How can one binder grip a patch of greasy side chains while also satisfying the polar groups around it? That is the problem posed by this site on the molybdopterin synthase sulfur carrier subunit from Planctomycetota. Aromatic rings and small hydrophobic residues lie beside polar loops and a tail ending in serine and two glycines, which offers little besides backbone to hold.

Target sequence: MSDVRNIVRVQLFAAARDIAGREVVELEIVRPTEIATLRKQLLEMVPGLQPLANALLWAVNNEYVRDDRVVGPSDAVACFPPVSGG

Starting nanobody (VHH) sequence: QVQLVESGGGLVQAGGSLRLSCAASGNIFPIRITGWYRQTPGSQRELVATIVRVGNSYAGNTNYVDSVKGRFTISGDNAKNTVYLQMSSLKPEDTAVYYCNLLDLNIGSRGEYDYWGQGTQVTVSS

Structure prediction before any mutation:
């Protein structure tokens, strides 16, 4: 019997991508989950992002979102700092 | 390709005001981070303020360097594809070349495009 897994794919841009060393981080959820919780999961998976944590912005389905926005596996999720990486 | 035109710089007395404009042309992506940066000779460009647009609206996410908080306001006009920096209570230390930067992000395609303007001089005399 396999578990049904729900994965939120978080696309990283700019310094967030560079620090993580990858363009996408996959976060496992068991139910629709707030961005606040995904932020914690991301920082646990990529501790190098801790210095940026309070500055990171999140967008879902091309909408700017706050920490209380709930997302699921079908959502297009992006995480990025508010400045260019250059 | 996106082109940027900064305008609104000039010479102003301390305590005065200027409004800088950053007009963009060309392709528009769902997420755009616009920043104003400034640079004095011999120094690296410093962030002054940022504003983020997602979709067709500015989300009210603005950031400022501490030295300009309460004096500068960044805002956007989506219809004109233009971002403004309203500078008030200007000080001689605000003298610099001000640059507009656009960072366009495209979710799903991994597109990330970074554009800089040519700069506009702001000189604040005492």
């Amino acid at each position: 019997m396999s578990d049904v897994r729900n994965i939120v794919r978080v696309q990283l841009f700019a310094a967030a991508r560079d620090i993580a060393g990858r363009e996408v981080v996959e976060l496992e959820i068991v139910r629709p989950t707030e961005i606040a919780t995904l932020r914690k999961q991301l920082l646990e998976m990529v501790p190098g992002l801790q210095p940026l944590a309070n500055a990171l912005l999140w967008a879902v389905n091309n909408e700017y979102v706050r920490d209380d926005r709930v997302v699921g596996p079908s959502d297009a999720v992006a995480c990025f700092p508010p400045v260019s990486g250059g | 390709q996106v082109q940027l035109v900064e305008s609104g710089g000039g010479l102003v007395q301390a305590g005065g005001s200027l409004r800088l404009s950053c007009a963009a042309s060309g392709n528009i992506f769902p997420i755009r981070i616009t920043g104003w940066y400034r640079q004095t000779p011999g120094s690296q460009r410093e962030l002054v303020a940022t504003i983020v647009r997602v979709g067709n609206s500015y989300a009210g996410n603005t950031n400022y360097v501490d030295s300009v908080k309460g004096r500068f306001t960044i805002s956007g006009d989506n219809a004109k594809n233009t971002v403004y920096l309203q500078m008030s209570s200007l000080k001689p230390e605000d003298t610099a070349v001000y640059y507009c930067n656009l960072l366009d992000l495209n979710i799903g395609s991994r597109g990330e495009y970074d554009y800089w303007g040519q700069g506009t001089q702001v000189t604040v005399s005492s």

Every structure and binding verdict here comes from computation, with nothing measured by experiment. Residues are numbered sequentially along each chain, without an antibody numbering scheme.

In the starting model, all three of the binder's recognition loops (CDR1, CDR2 and CDR3) meet at target F80. Each step makes one swap in the working design, the best version so far.

## Step 1: Position 54

What happens when CDR2 gains a bulky ring, with V to W at position 54?

Prediction: The variant is far more likely to bind, by the model, and becomes the working design. Valine rests against target N62, E63 and Y64. Tryptophan keeps the latter two and reaches target A59 and F80, probably covering more hydrophobic surface. Elsewhere, binder Y37 and N106 gain hydrogen bonds, while binder N61 loses one and V52 loses its packing.

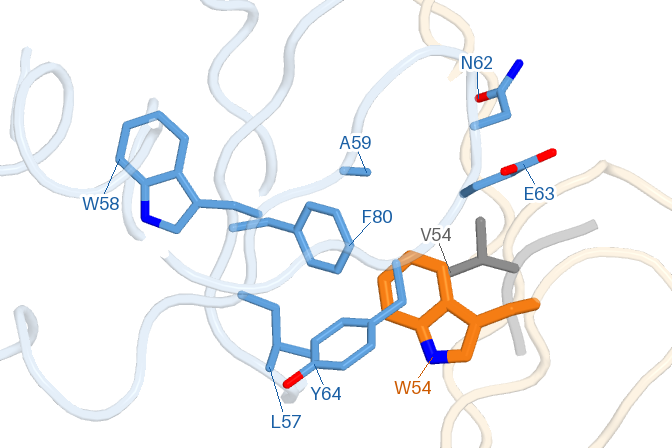
V to W at position 54 near target A59, E63, Y64 and F80, with the old side chain gray, the new one orange and target residues blue. Only one of the repeated predictions is pictured each time, with dashes for its possible hydrogen bonds; the text goes by what most predictions agree on, which may be fewer bonds.

## Step 2: Position 108

How does CDR3 take an added side chain, with G to L at position 108?

Prediction: Leucine scores above glycine and is carried forward. Glycine only grazes target N62, and leucine just brushes target N61, N62 and A76. Binder N101 also settles against target S84. Such light contacts explain little, though replacing a flexible glycine may steady the loop.

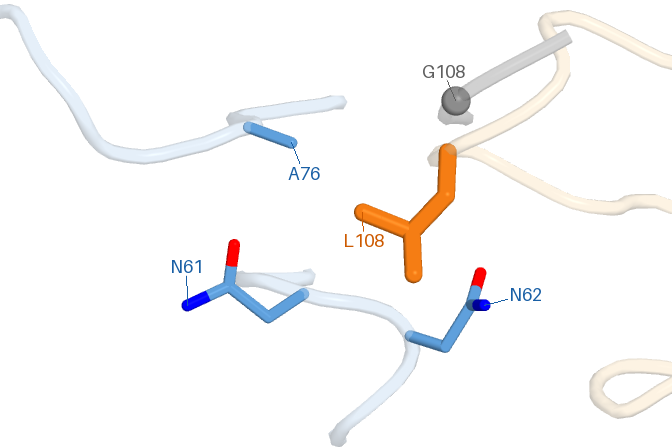
G to L at position 108, beside target N61, N62 and A76.

## Step 3: Position 114

Does removing a CDR3 charge matter, with D to Q at position 114?

Prediction: The two score about the same, so the working design keeps aspartate. Its hydrogen bond to the backbone of target G86 gives way to one from glutamine to the backbone of G85, with some packing there. This looks like an even trade along the tail.

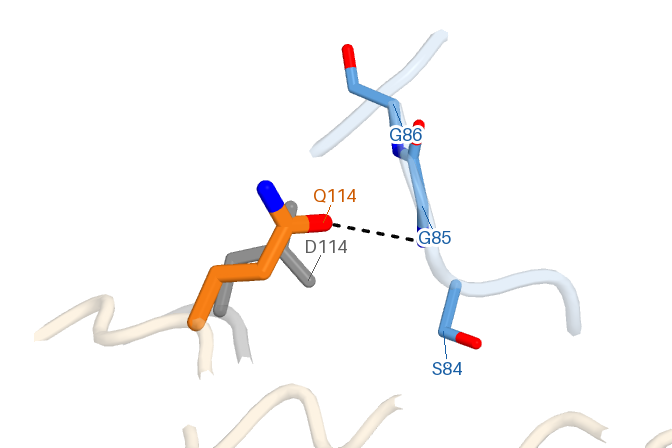
D to Q at position 114, with target S84, G85 and G86.

## Step 4: Position 35

What does one extra methyl group in CDR1 do, with G to A at position 35?

Prediction: The model finds binding about as likely as before, and glycine stays. Glycine lies at the edge of target S84, whereas alanine makes no consistent contact. Binder N101 also loses its packing against that serine, apparently at little cost.

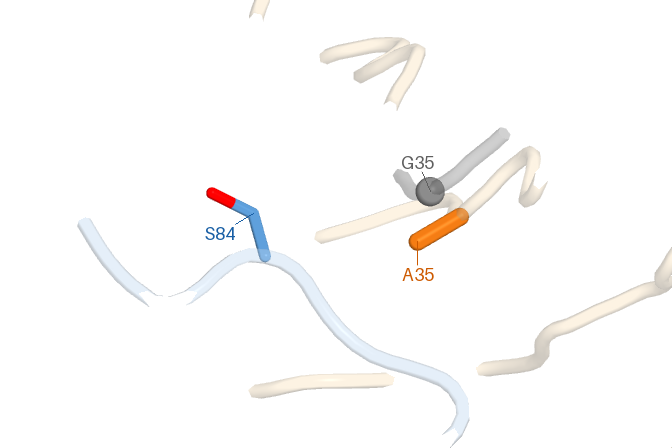
G to A at position 35, near target S84.

## Step 5: Position 105

What follows from a shorter hydrophobic residue in CDR3, with L to V at position 105?

Prediction: This swap scores far below the working design and is dropped. Leucine spans target F13 and F80, but valine reaches only F13. Binder I107 also loses target F13, and binder N101 leaves target S84. New hydrogen bonds to target Q11 and S84 apparently cannot make up for the thinner packing.

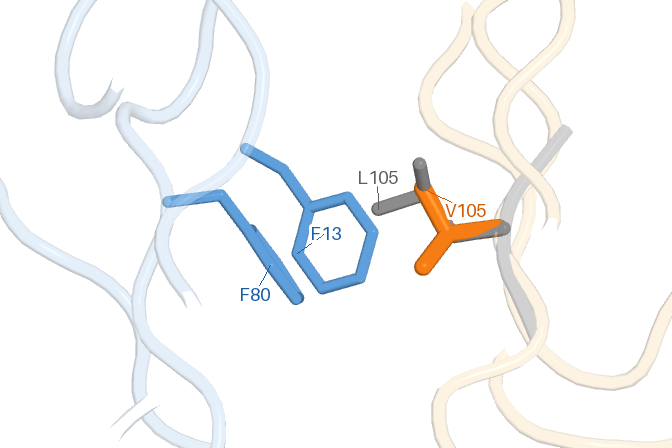
L to V at position 105, with target F13 and F80.

## Step 6: Position 33

How does the design respond to I to A at position 33, in CDR1?

Prediction: Binding becomes far less likely, by the model, so isoleucine stays. It lies against target F80, P82 and S84, where the hydrophobic patch meets the tail. The alanine variant cannot be placed reliably, so its contacts are unknown, but a lone methyl group probably leaves this space underfilled.

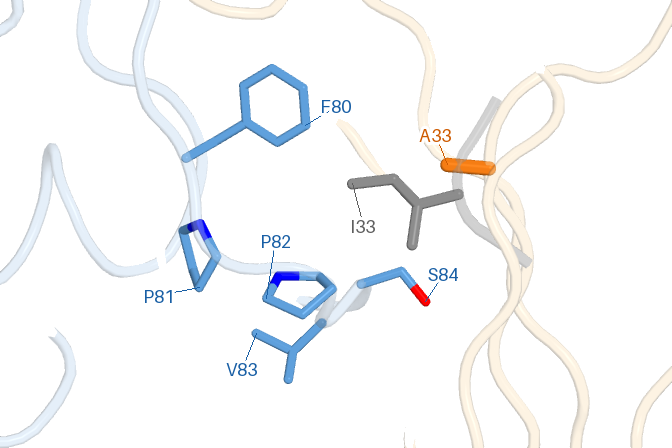
I to A at position 33, with the variant laid onto the earlier pose near target F80, P82 and S84.

## Step 7: Position 33

What about a larger residue there, with I to F at position 33?

Prediction: Phenylalanine scores far below isoleucine and is set aside. The ring keeps target F80 and P82 and adds L57, but both it and binder N101 lose target S84. A salt bridge and a hydrogen bond gained elsewhere do not rescue it. Together with alanine, this suggests that the position needs a particular size and shape.

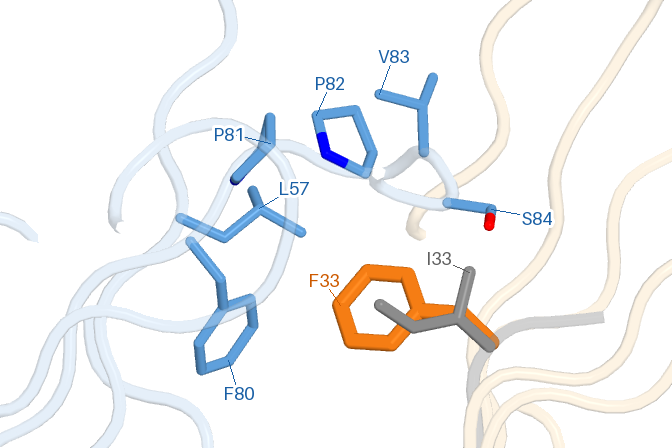
I to F at position 33, among target L57, F80, P82 and S84.

## Step 8: Position 107

What comes of trimming one carbon from CDR3, with I to V at position 107?

Prediction: By the model, the trimmed variant is more likely to bind, and it becomes the working design. Valine keeps isoleucine's backbone hydrogen bond to target N62 and its packing against N62, A76 and A78, while giving up target F13 and A59. The contacts do not explain the gain, though the smaller branch may fit more comfortably.

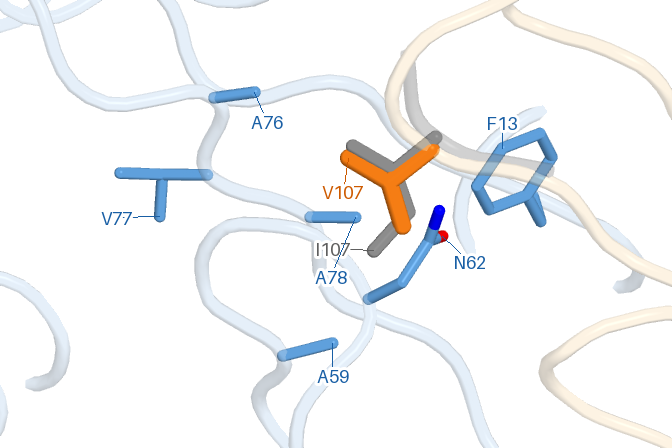
I to V at position 107, with target F13, A59, N62, A76 and A78.

## Step 9: Position 112

How does a hydrophobic residue compare with an acid in CDR3, with E to V at position 112?

Prediction: The variant scores far below the working design, which retains glutamate. Both side chains touch target F13, but only glutamate forms a salt bridge with target R17 and a hydrogen bond to the backbone of A14. Losing these probably drives the decline, and binder D114 also loses its bond to the target's tail.

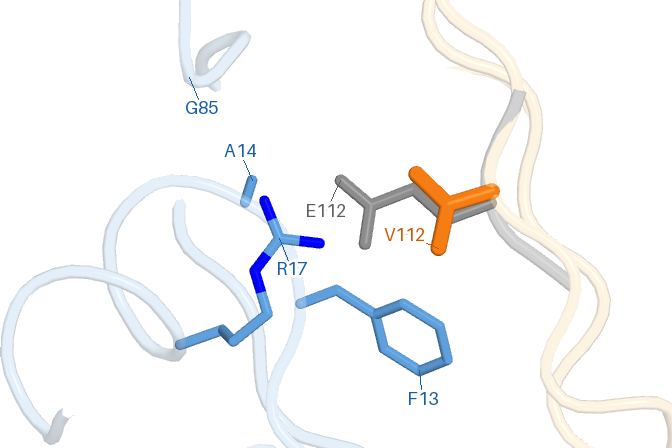
E to V at position 112, beside target F13, A14 and R17.

## Step 10: Position 101

What if CDR3 gains a charge with little change in shape, through N to D at position 101?

Prediction: The model makes this variant far less likely to bind, and it is discarded. Asparagine sits against target S84, while aspartate finds no lasting partner. The binder shifts, and its framework residues Y37 and W116 lose their hydrogen bond and packing, respectively, with that serine. An unpaired charge may be costly so near the tail.

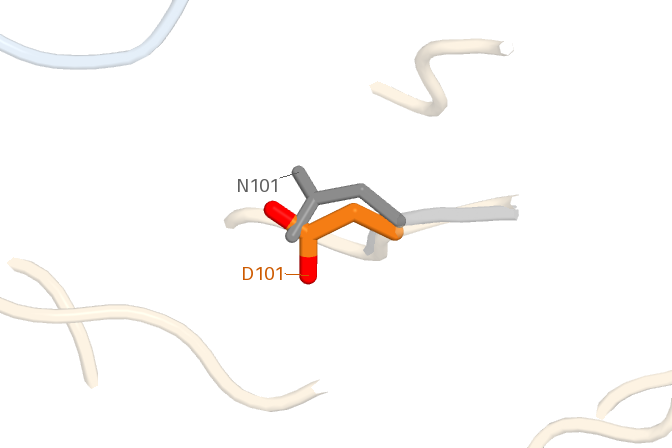
N to D at position 101, with the old binder laid onto the new pose and no target residue close enough to draw.

## Step 11: Position 54

How does a different aromatic ring fare in CDR2, with W to Y at position 54?

Prediction: Tyrosine scores below tryptophan, which stays. It still meets target E63, Y64 and F80 but misses A59. Valine also lacked that contact, so the reach of tryptophan's double ring plausibly sets it apart from both.

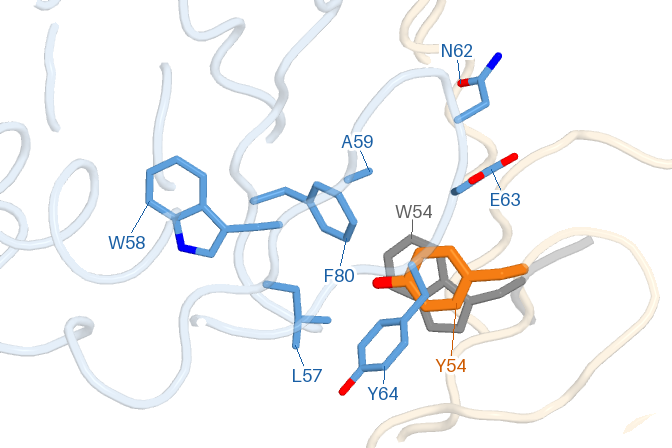
W to Y at position 54, near target A59, E63, Y64 and F80.

## Step 12: Position 108

With binder V107 now next door, what is the effect of L to G at position 108?

Prediction: Restoring glycine makes binding far less likely, by the model, so leucine remains. Its glancing contacts with target N61, N62 and A76 give way to backbone hydrogen bonds from binder G108 and S109 to target Q11. Binder R110 moves off target Q11 and the similarly charged R9, and binder W116 leaves target S84. These scattered changes fit the idea that leucine helps set the loop's shape.

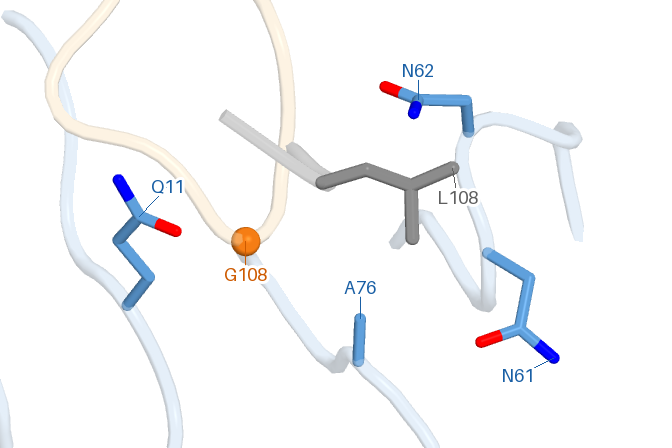
L to G at position 108, with target Q11, N61, N62 and A76.

## Step 13: Position 105

How does L to V at position 105 play out now that CDR3 carries V107?

Prediction: Valine again scores far below leucine and is not kept. This time it touches both target F13 and F80, as leucine does, so losing F80 cannot explain both results. Binder W54 loses target A59 and E63, and binder N101 again loses target S84, although other contacts form. Perhaps the shorter side chain forces its neighbors to readjust in both settings.

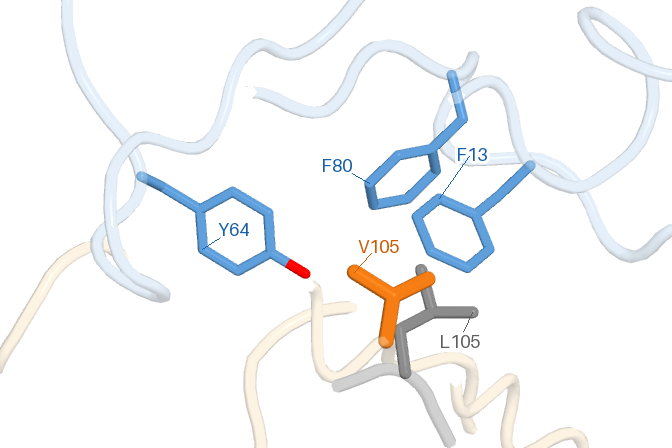
L to V at position 105, near target F13, Y64 and F80.

## Step 14: Position 50

What does a longer, charged residue do in CDR2, with T to E at position 50?

Prediction: The result is far less likely to bind, by the model, and threonine is retained. Threonine forms a hydrogen bond to the backbone of target P82, whereas the glutamate variant yields no trustworthy arrangement. A carboxylate cannot donate a hydrogen bond to proline's carbonyl, and its bulk may also crowd the tail.

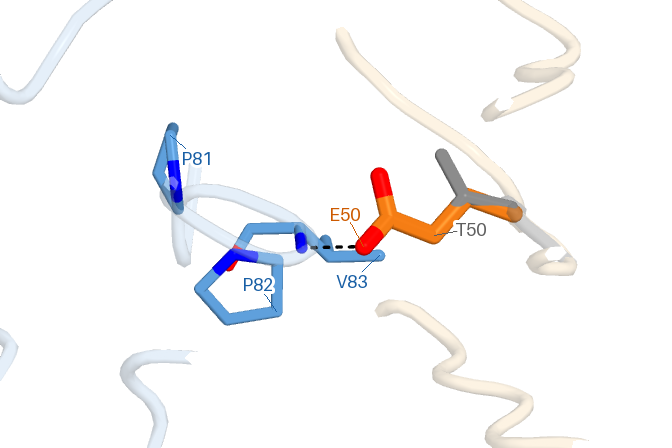
T to E at position 50, beside target P81, P82 and V83.

## Step 15: Position 107

Where does further trimming in CDR3 lead, with V to A at position 107?

Prediction: Alanine scores far below valine, leaving the working design unchanged. Valine nestles against target N62, A76 and A78, but with alanine the model cannot settle on a complex. The three residues tried suggest a preferred size, with isoleucine somewhat large and alanine too small.

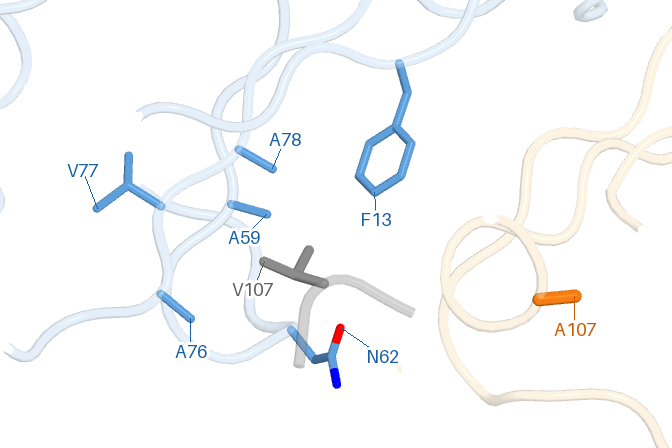
V to A at position 107, with the variant laid onto the earlier pose near target N62, A76 and A78.

## Step 16: Position 106

What changes when a polar ring replaces an amide in CDR3, with N to H at position 106?

Prediction: The swap scores far below the working design and is dropped. Asparagine forms a hydrogen bond with target N62, while histidine merely skims target F13 and N62. Histidine can form such bonds too, but its ring probably presents them at an unsuitable distance or angle.

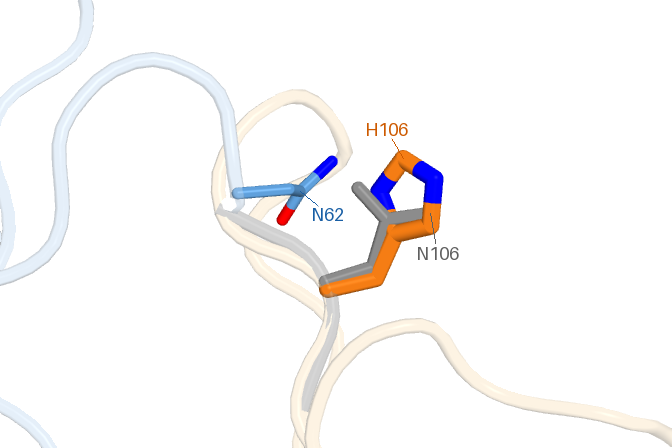
N to H at position 106, next to target N62.

## What this target wants

The best design comes from step 8 and scores far above the start. It combines V to W at position 54, I to V at position 107 and G to L at position 108, and its interface is predicted with confidence.

Final sequence: QVQLVESGGGLVQAGGSLRLSCAASGNIFPIRITGWYRQTPGSQRELVATIVRWGNSYAGNTNYVDSVKGRFTISGDNAKNTVYLQMSSLKPEDTAVYYCNLLDLNVLSRGEYDYWGQGTQVTVSS

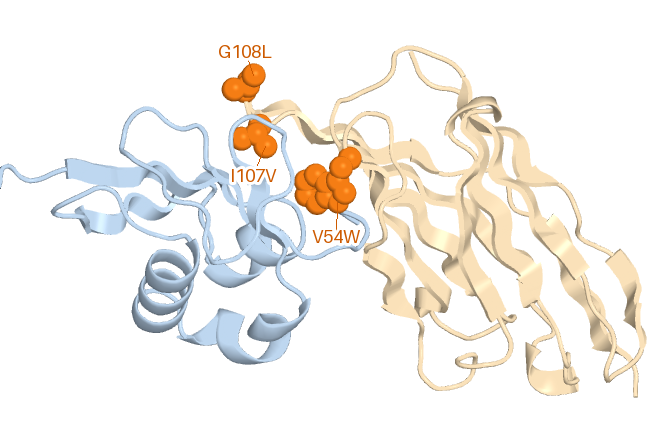
The final complex, with the target pale blue, the binder pale orange and the side chains that differ from the start as orange spheres.

The predictions favor a hydrophobic center built from closely fitted side chains. On the binder, that means a broad tryptophan at 54 over target A59, Y64 and F80, isoleucine at 33 against target F80 and P82, leucine at 105 across target F13 and F80, and compact valine at 107 beside target A76 and A78. Leucine is preferred to glycine at 108, despite its light contact.

Around that center, they favor specific polar partners: an acid at 112 for target R17 and the A14 backbone, an amide at 106 for target N62, a small hydroxyl-bearing residue at 50 for the backbone of target P82, and a neutral amide at 101 beside target S84. Binder positions 35 and 114 each tolerate the one swap tried.

The changes to avoid, by the model, are new acids at 50 or 101, smaller residues at 33, 54 or 105, alanine at 107, a ring at 33 or 106, and loss of the acid at 112.